Designing a minibinder against a bacterial DUF3060 domain-containing protein

An arginine on a loop of the target, a bacterial DUF3060 domain-containing protein, lay where two helices of the starting binder came together. Around it sat two acidic side chains, a phenylalanine and another arginine, all from the 65-residue binder. All structures and outcomes described here came from computation, not experiment.

Target sequence: MRTRTTSLIAAAALAASTLLMAPATTAQADERSCRSSLGAITVDNLRVPSGATCTLNGTRVKGTVVVAGGATLRATAVNVVGNVQAEGHRHVQLDRSTVGGSVQLKQGGTATLRSNRVTGDIQLFTNRGTETVSSNRVNGNLQCKENSPAPTGGSNVVQGNKEDQCKRL

Starting binder sequence: DDDREFFAVQARALRDRFGGESLDDALRRIRSSPSGSELFAAARRGDRNAENDLFALLWDELLRR

Predicted complex (target, then binder):
């Protein structure tokens, strides 16, 4: 097995005291633009530029993913330490992914959020287009306000509150 | 190197959110289970799907009452 597998063992061994020796958080300065596809690599921050389509498979993001106006994100099996933020977006698909912060989709189009684990909130505000929110586990709140049509889905496990349009999902 | 830094950032975030004792307990329970043990082995070999499954298990364990 390659030396990179040793790093995965460190993740698998998140009990490791070596992780307590982890240095400062200064590594989040850079932002990678994605207009195509990224596989199982690690990036600091990620931006899907206006009008672009970015496909992620197994990608690790140490910071935040930003989806610009008219842009599309299709993410499967990704691990985002920070937030996923979209405003004015065309489409956001997030499947079987882990988000350490919040998922914030505002004033955009369509979305599909399936089988994700989100430590913060899921927030769907003032979106215009079909939104499906299914089988997510959320430590914070699931908040859905002023979307047209109202989001659909179900089977979400939310430690905080299921609010407003998503009260019954 | 990037992988190591990623897991250090993630571990710090989890320790800040849930506490070090809770994280250590969750990891211990996952390691001692047959399915968790197999996922650890697969993730060590670079299986990114197994890695994601481990994070999902860890998240589930951290949110147990």
């Amino acid at each position: 097995m390659r030396t990179r597998t040793t790093s995965l063992i460190a993740a698998a061994a998140l009990a490791a005291s070596t992780l307590l020796m982890a240095p400062a958080t200064t590594a989040q300065a850079d932002e990678r633009s994605c207009r195509s596809s990224l596989g199982a690599i690690t990036v600091d921050n990620l931006r899907v530029p206006s009008g672009a389509t970015c496909t992620l498979n197994g990608t690790r993001v140490k910071g935040t993913v930003v989806v610009a106006g008219g842009a599309t994100l299709r993410a499967t099996a990704v691990n985002v330490v920070g937030n996923v933020q979209a405003e004015g977006h065309r489409h956001v698909q997030l499947d079987r992914s882990t988000v350490g912060g919040s998922v914030q989709l505002k004033q955009g189009g369509t979305a599909t959020l399936r089988s994700n684990r989100v430590t913060g909130d899921i927030q769907l505000f003032t979106n215009r287009g079909t939104e499906t929110v299914s089988s997510n586990r959320v430590n914070g709140n699931l908040q859905c306000k002023e979307n047209s049509p109202a989001p659909t889905g179900g089977s979400n496990v939310v430690q905080g509150n299921k609010e407003d349009q998503c009260k019954r999902l | 190197d990037d992988d190591r830094e990623f897991f250090a950032v993630q571990a710090r975030a989890l320790r800040d959110r849930f506490g070090g004792e809770s994280l250590d307990d969750a990891l211990r329970r996952i390691r001692s289970s047959p399915s968790g043990s197999e996922l650890f082995a697969a993730a060590r070999r670079g299986d990114r799907n197994a890695e994601n499954d481990l994070f999902a298990l860890l998240w589930d364990e951290l949110l147990r009452r």

That arginine was target Arg60. Binder helix 1 ran past it and across target Lys62 and Val81, while helix 4 reached from it to target Arg117 and Arg137.

In the F6Y+F40Y variant, predicted recognition of the target was poorer than in the starting design. Binder Phe6 had nestled among target residues including Arg60, Lys62 and Val81, while binder Phe40 only grazed target Ala13. The variant could not be placed reliably, so its contacts offered no explanation.

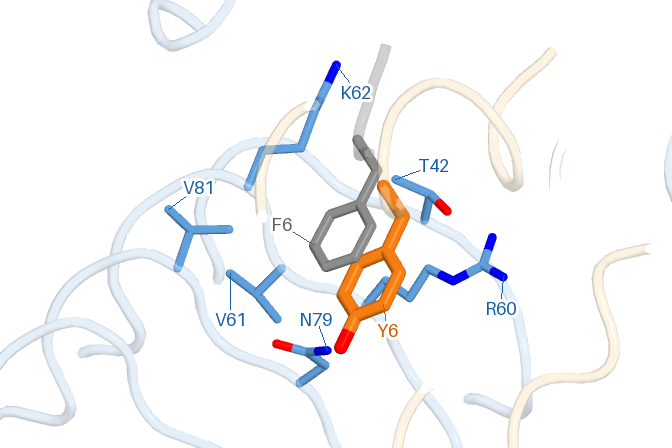
F6Y is overlaid on the earlier pose near target Thr42, Arg60, Val61, Lys62, Asn79 and Val81, with the old side chain gray, the new one orange and target residues blue. Throughout, dashed lines are the polar contacts of just the one model drawn; the text counts only contacts that most of the models share.

V9L rendered the binder more potent in predicted binding. On helix 1, Val9 had touched only target Val81, whereas leucine also reached target Lys62 and Thr25. Its extra length probably covered more nonpolar surface. This became the best design so far.

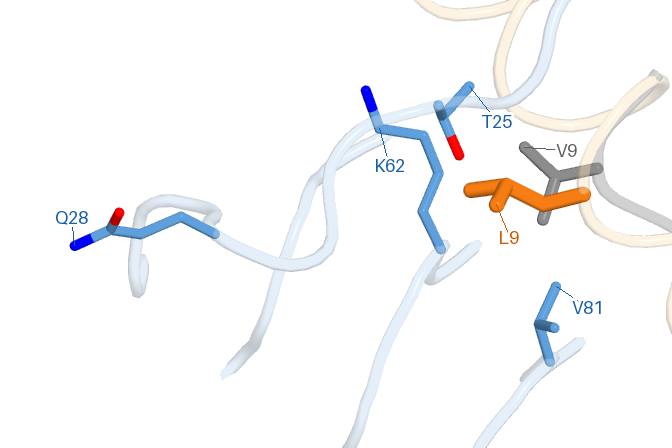
V9L is shown with target Thr25, Gln28, Lys62 and Val81.

The aromatic swap W59F in binder helix 4 strengthened predicted binding. Tryptophan had lain against target Thr98, Val99, Gly100 and Arg117, and phenylalanine retained Thr98 and Arg117. The smaller ring may have let the helix settle better, and it was carried forward.

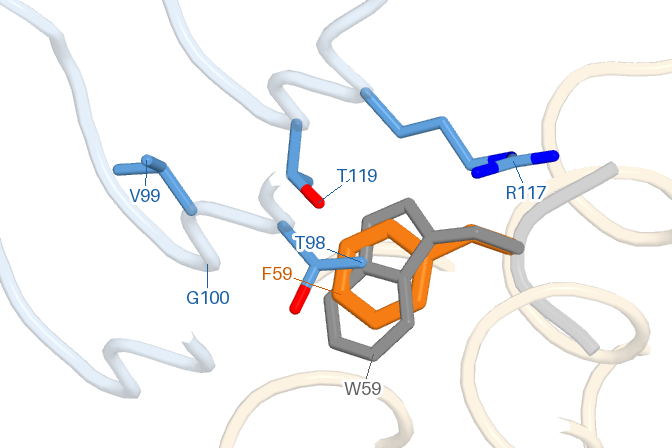
W59F is shown with target Thr98, Val99, Gly100, Arg117 and Thr119.

With L63E in place, predicted binding fell. Binder Leu63 had rested against target Arg117, Arg137 and Asn139. Glutamate formed a salt bridge with target Arg137, but the binder shifted and its N-terminus lost contacts with target Thr42 and Lys62, perhaps outweighing the gain. The swap was set aside.

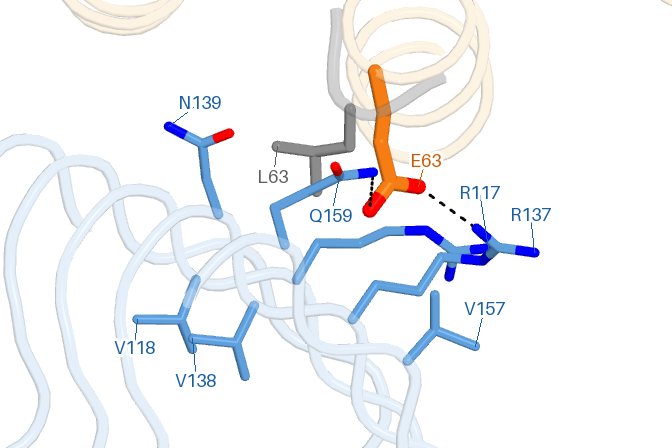
L63E is shown with target Arg117, Arg137, Asn139 and Gln159.

In the D60Q variant, predicted recognition was far poorer than in the best design so far. Binder Asp60 had formed salt bridges with target Arg117 and Arg137, whereas neutral glutamine only hydrogen-bonded to Arg117. The paired arginines apparently called for a negative charge.

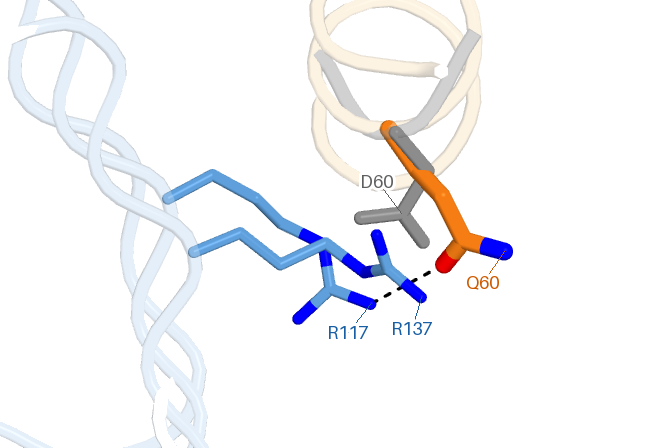
D60Q is shown with target Arg117 and Arg137, the old binder overlaid on the new pose.

D60Y+R65Y rendered the binder far less potent in predicted binding. The swaps removed the same aspartate and the binder's terminal arginine, which had hydrogen-bonded to target Gln159. Losing the acid was a plausible cause, but no dependable pose emerged.

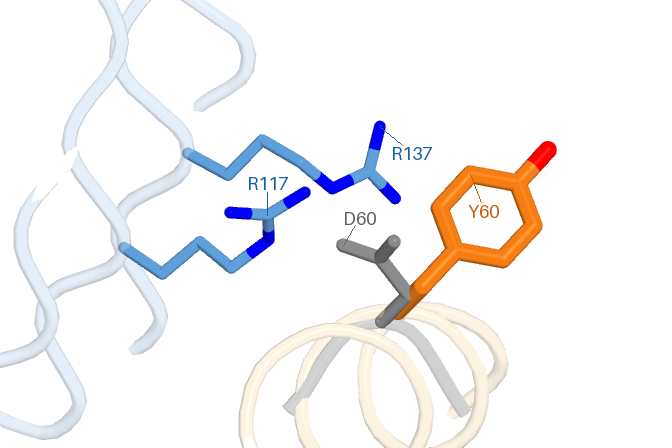
D60Y is overlaid on the earlier pose beside target Arg117 and Arg137.

The conservative swap R65K in the binder left predicted binding about as it was. Lysine still leaned on target Gln159 without arginine's hydrogen bond, suggesting that this bond mattered little. Arginine was retained.

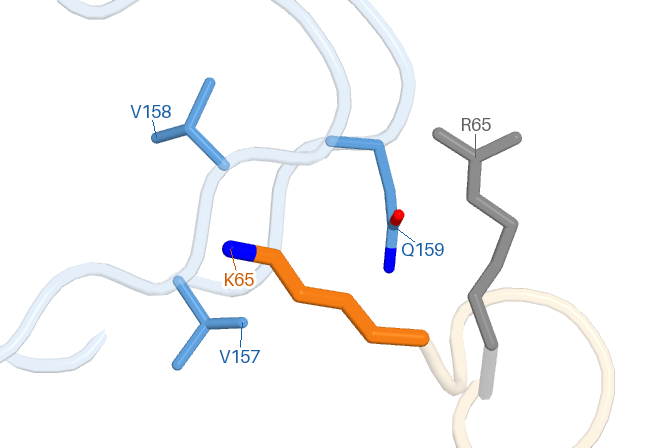
R65K is shown with target Val157, Val158 and Gln159.

With L9M+R64K in place, modelled binding fell. Binder Met9 kept leucine's contact with target Lys62 but lost target Val81. Binder Lys64 brushed target Arg137 and Gln159, where arginine had made no lasting contact. Poorer nonpolar packing may have been responsible, though the swaps were not separated.

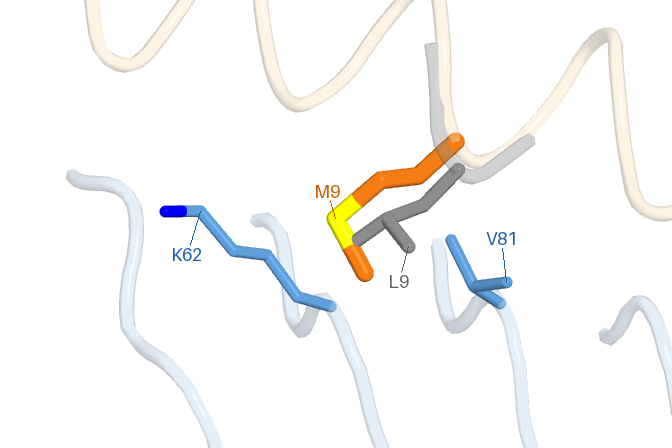
L9M is shown with target Lys62 and Val81.

In the D3W+F59L variant, predicted recognition was far poorer. Binder Asp3 had hydrogen-bonded to target Thr42 and paired with target Arg60, which tryptophan merely skimmed. Binder Leu59 lost the ring's packing against target Thr98 and Arg117. Both helices thus lost contacts, and either swap could have been costly.

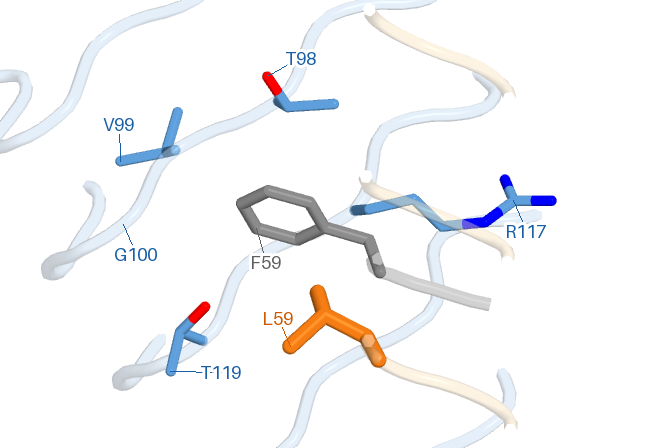
F59L is shown with target Thr98, Val99, Gly100, Arg117 and Thr119.

Q10D rendered the binder far less potent in computed binding. Binder Gln10 had rested on target Val81. A short, charged side chain probably suited that nonpolar neighbor badly, although the variant's placement was too uncertain to confirm this.

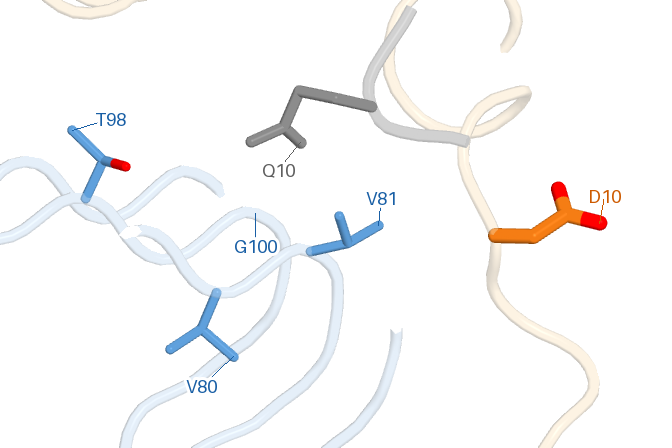
Q10D is overlaid on the earlier pose near target Val80, Val81, Thr98 and Gly100.

The double swap L14A+R65E in the binder weakened predicted binding. Alanine lost leucine's light touch on target Thr119, and glutamate scarcely reached target Gln159, arginine's former partner. Contacts with target Val81 and Asn79 also rearranged, leaving no single clear cause.

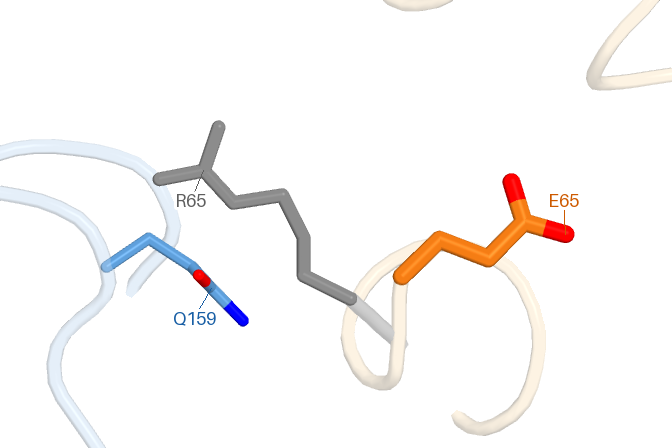
R65E is shown with target Gln159.

With L14I+E51G in place, predicted binding fell sharply. Binder Ile14 had no steady contact with target Thr119, and glycine removed the salt bridge from binder Glu51 to target Arg60. That loss, along with glycine's tendency to loosen helices, offered a likely explanation, but E51G was never tried alone.

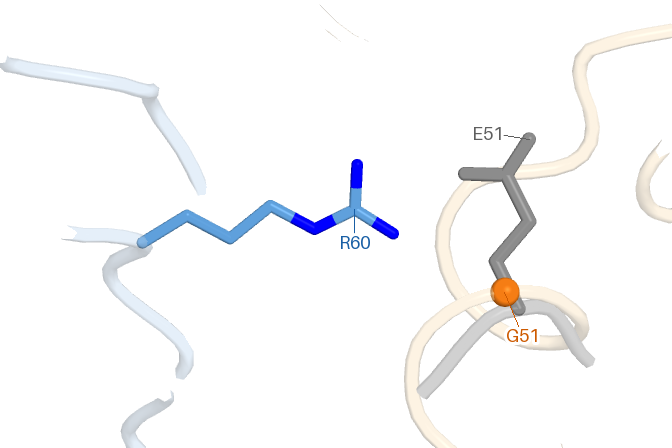
E51G is shown with target Arg60.

In the Q10Y+L63E variant, predicted recognition was greatly improved over the best design so far. Where glutamine had touched only target Val81, binder Tyr10 also met target Val80 and hydrogen-bonded to target Thr98. Binder Glu63 paired with target Arg137 and hydrogen-bonded to target Asn139. Since L63E alone had been unfavorable in the same design, tyrosine evidently made the difference, perhaps by offering both a broad ring and a hydroxyl. Whether glutamate helped in its company remained unknown. Both swaps were carried forward.

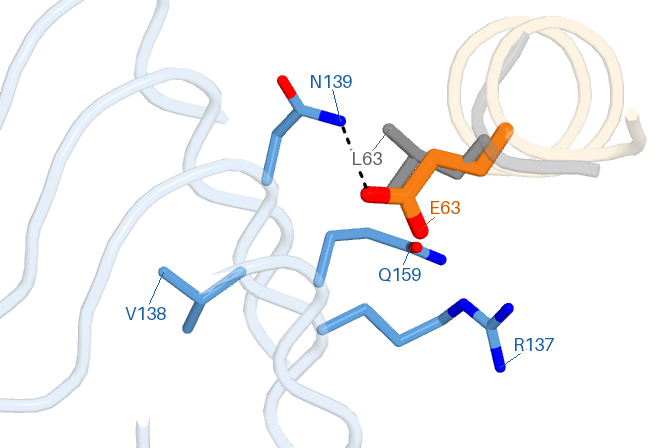
L63E is shown with target Arg137, Val138, Asn139 and Gln159, the old binder overlaid on the new pose.

R65Y rendered the binder far less potent in predicted binding. Binder Arg65 now only grazed target Gln159, and tyrosine found no stable partner. So small a local change did not explain the drop, though distant helix 1 lost contacts with target Thr42 and Lys62.

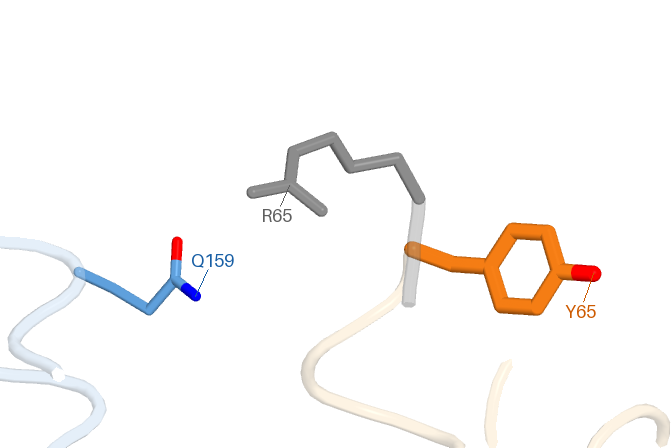
R65Y is shown with target Gln159.

The N-terminal swap D3Y in the binder greatly weakened predicted binding. Tyrosine gave up aspartate's bonds to target Thr42 and Arg60 and made no lasting contact. Binder Asp2 and Glu5 also lost contacts, suggesting that the bulky ring displaced this end of the helix.

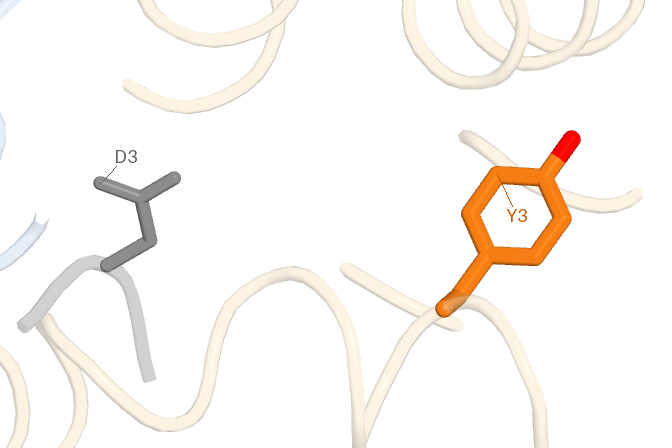
D3Y is shown with the old binder overlaid on the new pose and no target residue near enough to draw.

With L14V+L54M in place, modelled binding fell steeply. Binder Val14 sat more firmly on target Thr119 than leucine had, and binder position 54 had no steady target contact before or after. These local contacts left the result unexplained, although helix 1 loosened elsewhere.

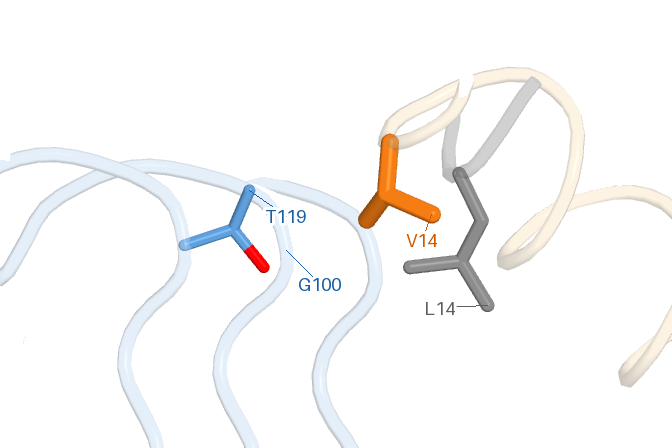
L14V is shown with target Gly100 and Thr119.

In the R17Q variant, predicted recognition was far poorer. Binder Arg17 had hydrogen-bonded to the backbone of target Thr119 and Asn139, and to the Asn139 side chain. Glutamine only rested against Thr119, probably lacking the reach and the array of donors needed for that network.

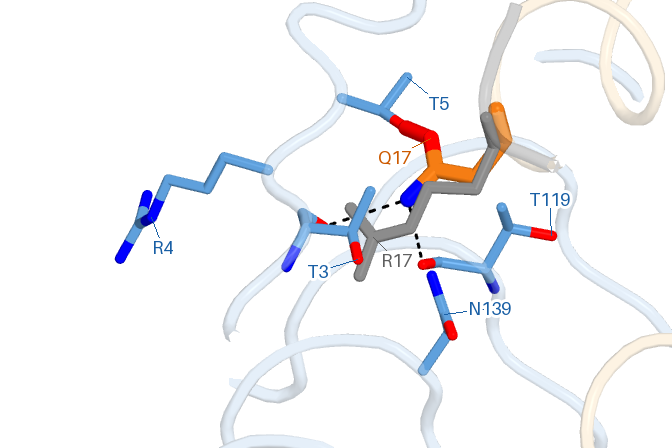
R17Q is shown with target Thr3, Arg4, Thr5, Thr119 and Asn139, the old binder overlaid on the new pose.

D3A+F6H rendered the binder more potent in predicted binding. Binder His6 preserved phenylalanine's packing against target Arg60, Val61 and Lys62 and added a hydrogen bond to the backbone of target Asn79. Binder Ala3 surrendered aspartate's bonds to target Thr42 and Arg60, so these were dispensable here. The earlier trouble at position 3 may therefore have reflected bulk, or histidine may have compensated for the loss. Both swaps were kept.

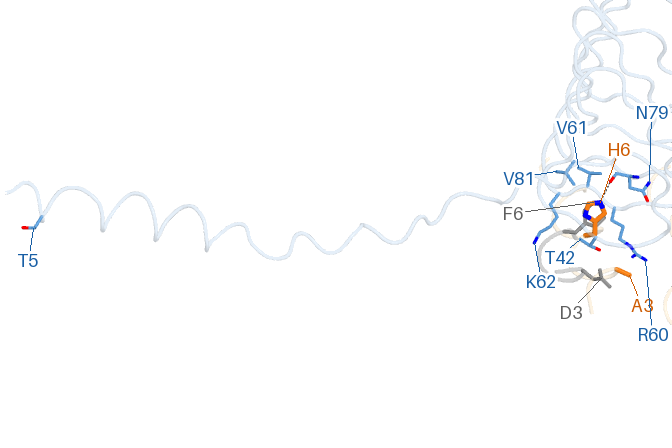
F6H and D3A are shown with target Thr42, Arg60, Val61, Lys62, Asn79 and Val81.

The best design overall carried D3A+F6H+V9L+Q10Y+W59F+L63E. It was predicted to bind far better than the start, with a confidently modelled interface.

Final binder sequence: DDAREHFALYARALRDRFGGESLDDALRRIRSSPSGSELFAAARRGDRNAENDLFALLFDELERR

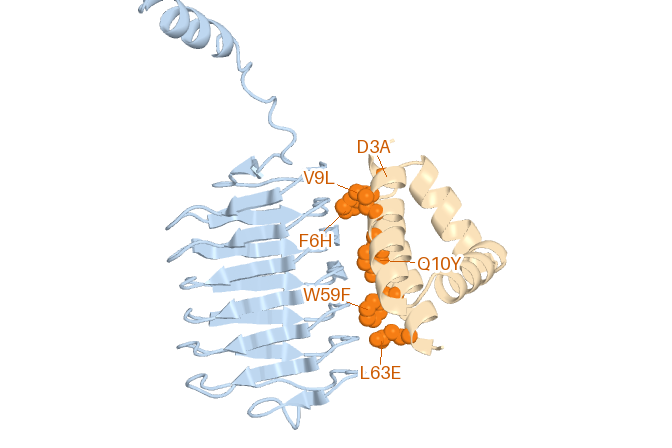
The final complex is shown with the target pale blue, the binder pale orange and side chains that differ from the start as orange spheres.

On binder helix 1, the predictions favored leucine at 9 against target Lys62 and Val81, tyrosine at 10 near target Thr98, and arginine at 17 bonding to target Asn139. They also favored histidine at 6 together with a small residue at 3. On helix 4, they favored phenylalanine at 59 and aspartate at 60 against target Arg117 and Arg137, and probably an acid at 51 facing target Arg60. Glutamate at 63 was favored only alongside binder Tyr10.

The predictions argued against bulky rings at binder position 3, aspartate at 10, glutamine at 17, loss of the charge at 60 and tyrosine at 65. Overall, they favored acids on helix 4 facing the target's arginines, with well-fitted rings and nonpolar side chains covering the surface between them.